Nanobody design against a polymerase nucleotidyl transferase domain

The target was a polymerase nucleotidyl transferase domain-containing protein from Actinomycetes, and the sequence used may be only one domain of it. The site was a mostly helical surface of small and aliphatic side chains, bordered by charged ones.

Target sequence: MIDAATPILKALAAERGFTDLALFGSVARGQSRMDSDVDLLVRPPQGATISDLVDLRELFERVLDRPVDLVTYGGLKAGIDDVIFRDSVAL

Starting nanobody (VHH, 118 residues): QVQLQESGGGLVQAGGSLRLSCAASGTISSDDPFGWYRQAPGKEREFVATILGGGFTLYADSVKGRFTISRDNAKNTVYLQMNSLKPEDTAVYYCAVFVLRRRVQVYWGQGTQVTVSS

Backbone model:
Amino acid sequence: MIDAATPILKALAAERGFTDLALFGSVARGQSRMDSDVDLLVRPPQGATISDLVDLRELFERVLDRPVDLVTYGGLKAGIDDVIFRDSVAL
Amino acid sequence: QVQLQESGGGLVQAGGSLRLSCAASGTISSDDPFGWYRQAPGKEREFVATILGGGFTLYADSVKGRFTISRDNAKNTVYLQMNSLKPEDTAVYYCAVFVLRRRVQVYWGQGTQVTVSS
């Protein structure tokens, strides 16, 4: 499912100016259950609002038919974020 | 319930062209993304092209400049124009639609064979 949907997610993000879509968390490590959240990283365009992020997350959830945790690179700080970067898989 | 039927495949010489069609039946919104995928024998299925409801397109690097995806929303039909075909394009081509309603359903066609001879 994720592999077939990946190009659709990339297209949806790119259409809205978001870039650098990446997978992280348990799905990226290959340790997910079928009901696990899908953790995604994305780079918003300049001027993107919280509403733009919420709309994109909801669209990803509709494509994947699973909960999505959408995180931005600008929202990652401190040492814990280094683990996310290390384990992420570019899409 | 959605059903997809691909057509237009066949045998063609390298450098030739084919146009694939994917006709959808059932309840489809003009906003539902379509995609083309292909699978060669012994290989994993790979992405070829997608078109979003608004007309935005994305292509695999291996086909950029040679393949064009388009859609006719009035006919619920998606096309893949394939030019400058190469033997490595030989595969079964599958159409898919991502129905973005209350619960997402991905529907796949049965596939159409494209064979490019050298």

Numbering runs sequentially along each chain and follows no antibody scheme. All structures and outcomes here were computed, and none was measured in an experiment.

On the target, one helical stretch presented Ala4, Ala5, Pro7, Ile8, Ala11, Leu12 and Glu15, while another presented Leu59, Arg62 and Val63, with Asp65 in a nearby loop. The starting binder covered the first with Pro33 of CDR1, with Thr50, Leu52, Phe56 and Leu58 of CDR2, and with framework residues Tyr37, Phe47 and Trp108. In its CDR3, Phe98 spanned both stretches, while Leu100, Arg103 and Val104 faced the second and its loop. This nanobody was the first running best, and each design was made from the running best and judged against it.

The predicted outcome of P33I+G54T+L58Y was a more stable complex. In CDR2, Gly54 had only grazed target Glu15, whereas threonine packed against it and formed a hydrogen bond. Tyr58 kept the leucine's contacts with target Lys10 and Ala11, and its longer side chain also reached Ala14. Ile33 lay on target Ile8, as the proline had. None of the replacements could be credited alone, and all three were carried forward.

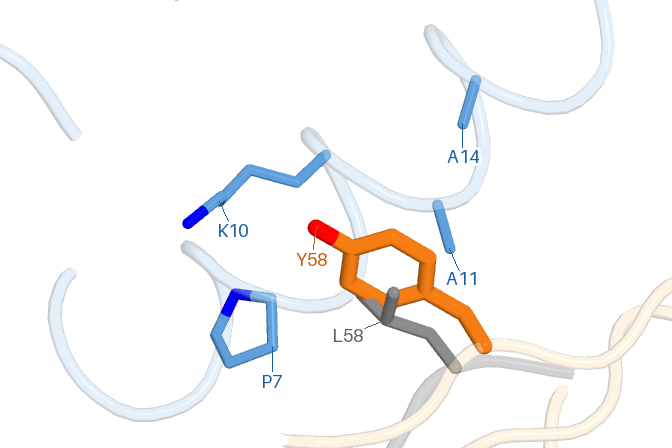
L58Y near target Pro7, Lys10, Ala11 and Ala14, with the old side chain gray, the new one orange and target residues blue. The close-ups each come from a single predicted structure, whose polar contacts are dashed; a bond that most other predictions lack is treated as absent in the text.

I'd call F98Y a loser for predicted binding. In CDR3, Phe98 had rested on target Ala5 and Ile8. Tyrosine kept Ile8 and hydrogen-bonded to the backbone of target Ala4, but it left Ala5, and binder Tyr37 and Trp108 both lost their packing on Ala4. In this setting the new bond apparently did not repay the disturbed packing, so Phe98 stayed.

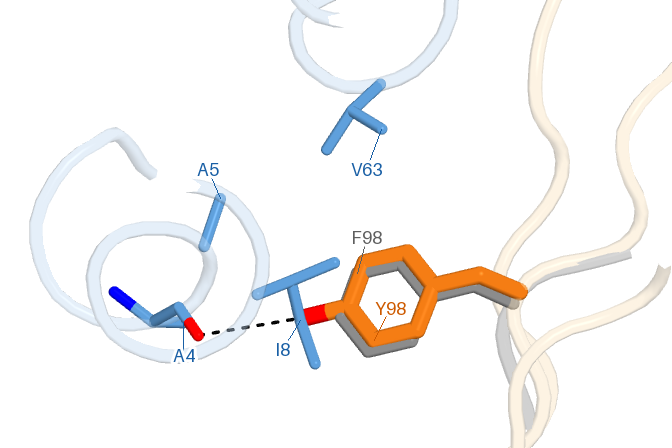
F98Y beside target Ala4, Ala5, Ile8 and Val63.

Following L100M, the complex showed improved binding in the prediction. Both leucine and methionine at this CDR3 position only brushed target Arg62, but binder Val104 gained a backbone-to-backbone hydrogen bond with that residue. The flexible, unbranched methionine may have let the loop settle more comfortably. Met100 joined the running best.

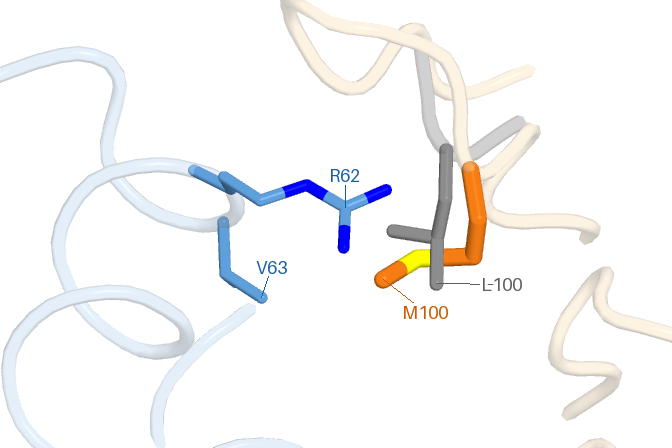
L100M with target Arg62 and Val63.

The computed outcome of F98Y+V99F was a stabilized complex, and both replacements were kept. Phe98 had by now packed only on target Ile8, while Tyr98 covered Ala5, Ile8 and Val63 and hydrogen-bonded to the Ala4 backbone. Phe99 merely grazed target Arg62, replacing a valine with no lasting contact. Binder Ile33, Phe56 and Met100 gained packing on target Leu12, Ala11 and Leu59, respectively, although binder Val104 lost its hold on Arg62 and Arg103 its packing on Asp65. Since tyrosine had fared worse earlier, its fit probably depended on Phe99, Met100 or both.

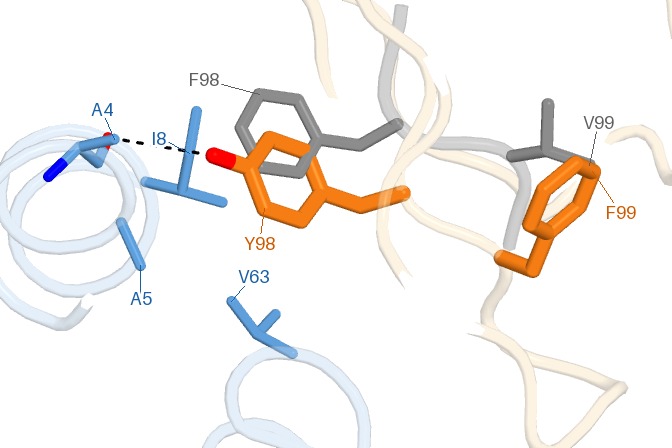
F98Y+V99F with target Ala4, Ala5, Ile8 and Val63.

I'd call L52E a heavy loser for predicted binding, and it was dropped. In CDR2, Leu52 had lain against target Ala11, Leu12 and Glu15. The variant could not be placed reliably on the target, so its contacts were unknown. A likely explanation is that glutamate would bury a charge on a nonpolar patch, next to another carboxylate.

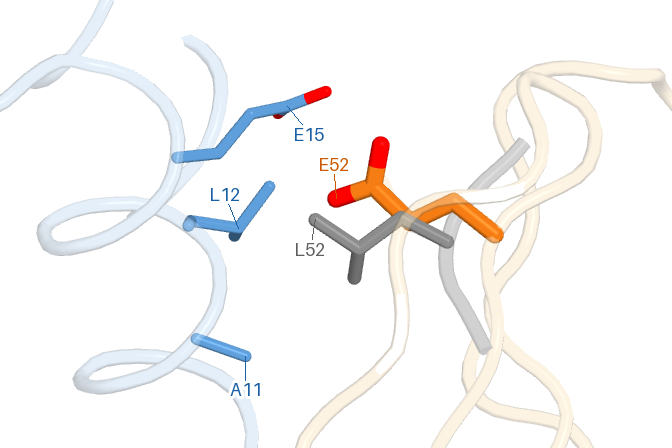
L52E, laid onto the earlier design's pose, with target Ala11, Leu12 and Glu15.

Following L52S+F56T+F99Y, modelled binding was severely impaired, and no dependable arrangement of the complex emerged. Leu52 and Phe56 had together covered target Ala11, Leu12, Ala14 and Glu15, while Phe99 hardly met Arg62. Smaller, polar side chains may have left the helix poorly covered, but the three effects could not be separated. None was kept.

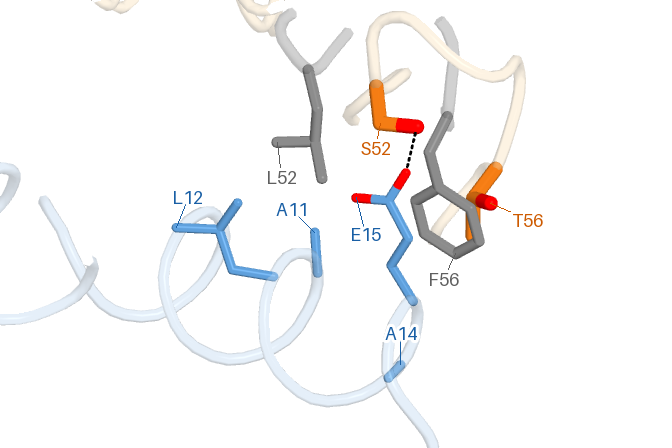
L52S and F56T with target Ala11, Leu12, Ala14 and Glu15.

The predicted outcome of T54R was an essentially unchanged complex. Threonine's hydrogen bond and packing with target Glu15 disappeared, and the arginine lay near the like charge of target Arg16 without forming a salt bridge. That this cost so little suggested the Glu15 bond was dispensable. Thr54 remained in the running best.

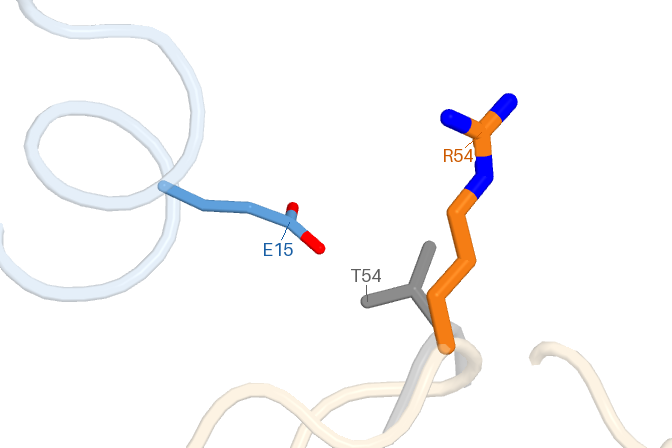
T54R beside target Glu15.

I'd call I33L+T50S+F56Y a loser by a wide margin for computed binding. Ile33 had contacted target Ile8 and Leu12, Thr50 had met Ile8, and Phe56 had covered Ala11, Ala14 and Glu15. Although each replacement was conservative, the design had no trustworthy placement and was discarded. The beta-branched shapes at binder positions 33 and 50 may matter around Ile8, though the added hydroxyl at 56 could also have been responsible.

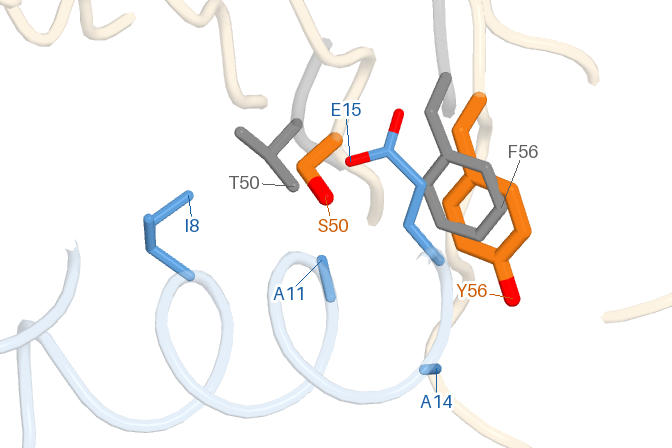
F56Y and T50S with target Ile8, Ala11, Ala14 and Glu15.

Following F56R+Y98M, predicted binding was greatly impaired, and the binder's position became uncertain. Arginine brought a charge to where Phe56 had lain on target Ala11, Ala14 and Glu15. Methionine lacked both the ring that had covered target Ala5, Ile8 and Val63 and the hydroxyl suited to the Ala4 backbone. Either replacement could have done the damage, and neither was retained.

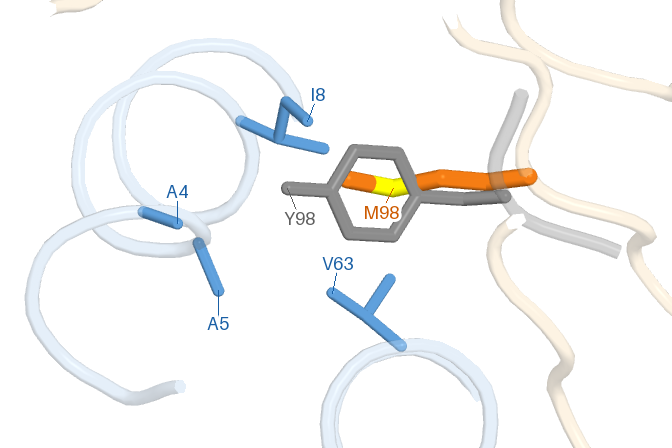
Y98M with target Ala4, Ala5, Ile8 and Val63.

The modelled outcome of M100E was a strongly destabilized complex. In the running best, Met100 packed against target Leu59, Arg62 and Val63, whereas glutamate only skimmed Leu59 and Arg62. Despite the nearby positive charge, this patch seemed to favor a nonpolar side chain, and methionine stayed.

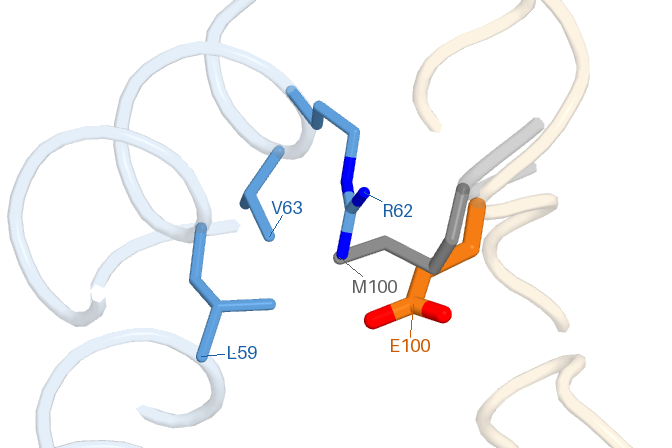
M100E with target Leu59, Arg62 and Val63.

I'd call L52G+F56G a large loss for predicted binding. It removed both CDR2 side chains that had spanned target Ala11, Leu12, Ala14 and Glu15, and the model could not settle on a bound position. Lost packing and a looser loop were both plausible causes, but the pair did not reveal each glycine's share. The running best was unchanged.

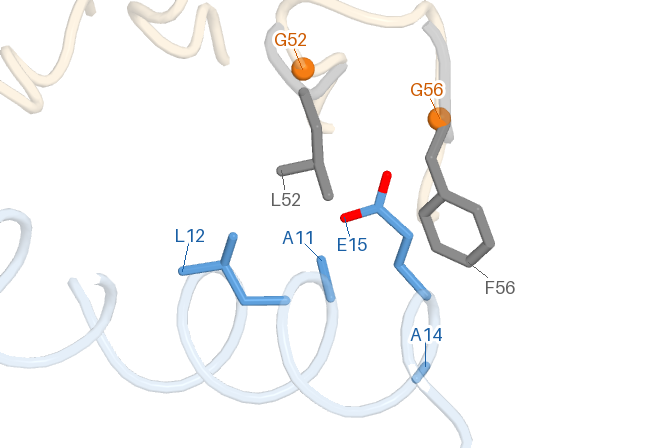
L52G+F56G, laid onto the earlier design's pose, with target Ala11, Leu12, Ala14 and Glu15.

Following M100E+R103Y, the complex showed much weaker computed binding. This time Glu100 formed a salt bridge with target Arg62, in place of methionine's packing on Leu59, Arg62 and Val63. Tyr103 exchanged the arginine's salt bridge to target Asp65 for packing on Arg62 and Val63, and binder Ile33 lost target Leu12. The new contacts evidently did not make up for the old, and the pair was dropped.

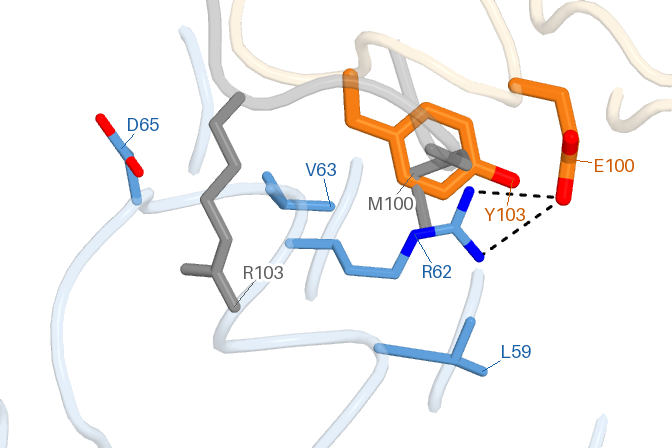
M100E+R103Y with target Leu59, Arg62, Val63 and Asp65.

The predicted outcome of Y98T was a far less stable complex. Threonine still met target Ile8 but lost Ala5, Val63 and the Ala4 backbone bond. Binder Ile33 also came off target Ile8 and Leu12, and binder Tyr37 lost its own bond to Ala4, though binder Val104 picked up Val63. The large ring appeared to help seat its neighbors, and Tyr98 was retained.

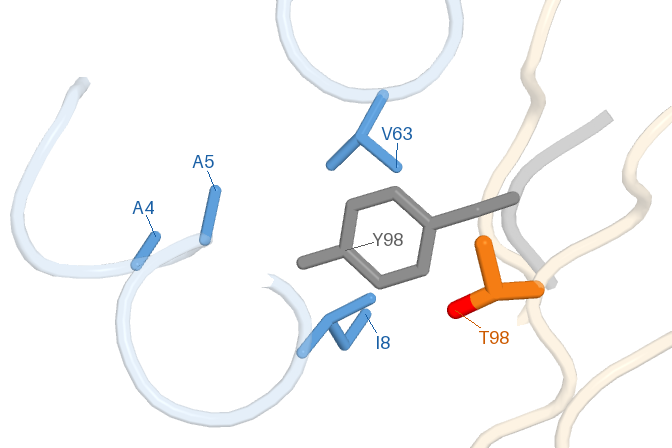
Y98T with target Ala4, Ala5, Ile8 and Val63.

I'd call T54R+Y58D+M100L a heavy loser for modelled binding, and it was not kept. Arg54 gave up the hydrogen bond to target Glu15, and Asp58 scarcely reached target Ala11, where tyrosine had covered Lys10 and Ala11. Leu100 engaged target Arg62 through packing and a backbone hydrogen bond but left Leu59 and Val63, while binder Gln105 gained target Met1 and Asp65. Because T54R alone had been neutral, the other two replacements were the likelier causes.

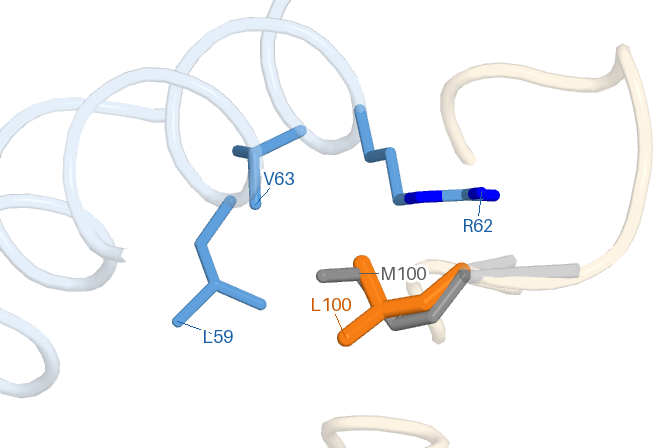
M100L with target Leu59, Arg62 and Val63.

Following F56L, predicted binding fell sharply. Leucine kept the contact with target Glu15 but not those with Ala11 and Ala14. Binder Tyr58 also lost target Lys10, and binder Met100 lost Leu59. The spread of these losses suggested that leucine altered how the binder sat, beyond simply offering less surface. Phe56 stayed.

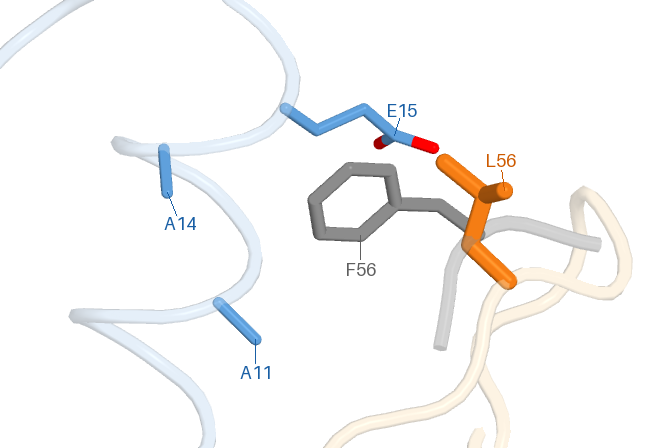
F56L with target Ala11, Ala14 and Glu15.

The computed outcome of Y98V+M100L was a greatly destabilized complex. Valine held none of the tyrosine's contacts, and Leu100 offered a backbone hydrogen bond to target Arg62 in place of methionine's broad packing. Binder Val104 gained target Arg62 and Val63, but binder Ile33 and Tyr37 lost packing on Leu12 and Ala4, respectively. As with threonine, a short side chain at 98 seemed unable to span the site. Neither replacement was kept.

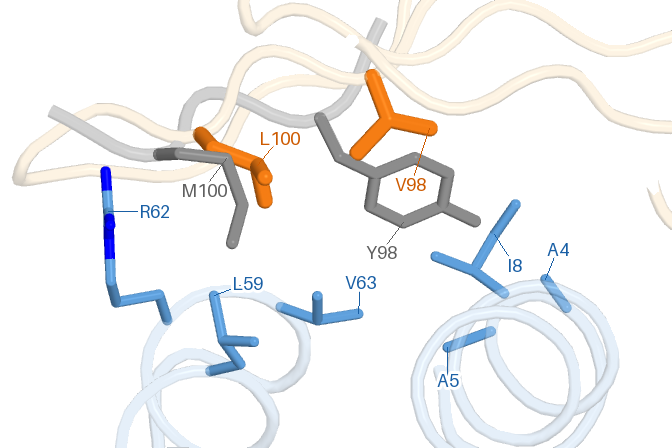
Y98V+M100L with target Ala4, Ala5, Ile8, Leu59, Arg62 and Val63.

I'd call I33K+F56L a severe loser for predicted binding. It gave no reliable bound structure and was discarded. Lysine would put a charge where Ile33 had lain on target Ile8 and Leu12, which is probably unfavorable. However, F56L alone had already lost target Ala11 and Ala14 and fared very poorly, so the lysine's own cost was unknown.

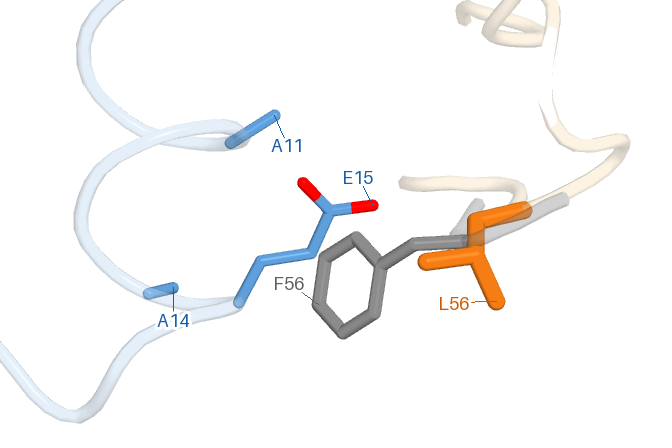
F56L, from the I33K+F56L design, with target Ala11, Ala14 and Glu15.

Following F56G+Q105P, the complex showed improved predicted binding, and both replacements were kept. Gly56 gave up the ring's packing on target Ala11, Ala14 and Glu15 for a faint touch on Glu15. In CDR3, Pro105 just reached target Asp65, where glutamine had made no consistent contact. Binder Arg103 now packed against target Arg62 despite their like charges, and binder Tyr58 lost target Lys10. These contacts did not explain the gain. Proline may have stiffened CDR3, or glycine eased a CDR2 turn, but neither was tested alone.

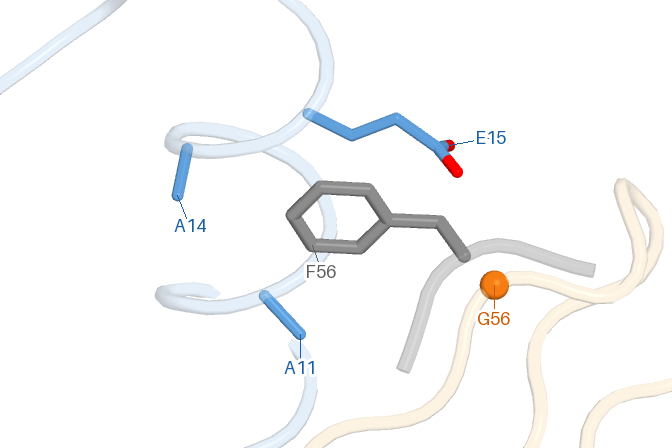
F56G with target Ala11, Ala14 and Glu15.

That design was the best overall. It carried P33I+G54T+F56G+L58Y+F98Y+V99F+L100M+Q105P, had a confidently modelled interface, and was predicted to bind far better than the starting nanobody.

Final sequence: QVQLQESGGGLVQAGGSLRLSCAASGTISSDDIFGWYRQAPGKEREFVATILGTGGTYYADSVKGRFTISRDNAKNTVYLQMNSLKPEDTAVYYCAVYFMRRRVPVYWGQGTQVTVSS

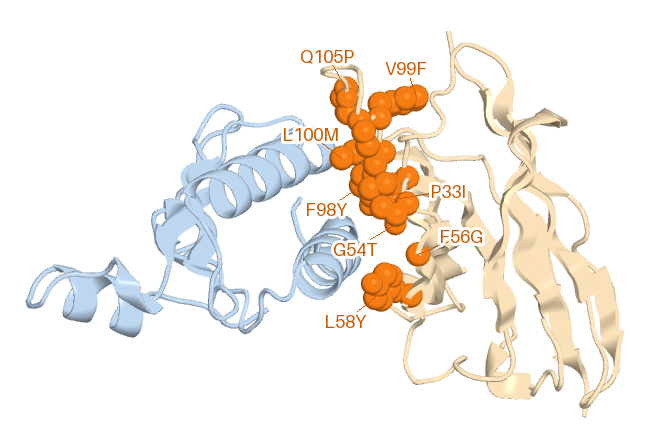
The whole final complex, with the target pale blue, the binder pale orange and side chains that differ from the start as orange spheres.

The predictions favored a binder that covered target Ile8, Ala11, Leu12 and Val63 with well-fitted, largely nonpolar side chains. The clearest needs were a large aromatic at binder position 98, leucine at 52 and flexible methionine at 100. Tyrosine at 98 added a bond to the target Ala4 backbone, but was favored only alongside Phe99 and Met100. Binder Ile33 and Thr50 surrounded target Ile8, Tyr58 covered Ala11, and framework Tyr37, Phe47 and Trp108 held the Ala4 and Pro7 end of the helix. Binder position 54 accepted either threonine or arginine.

The predictions disfavored glutamate at binder positions 52 and 100, even when the latter paired with target Arg62, and short side chains at 98. Every design that replaced Leu52 fared far worse. Position 56 followed no simple size rule, since leucine was much poorer than phenylalanine while glycine was favored together with Pro105 and an intact Leu52. Replacements that gained together are therefore best kept together until they have been tested apart.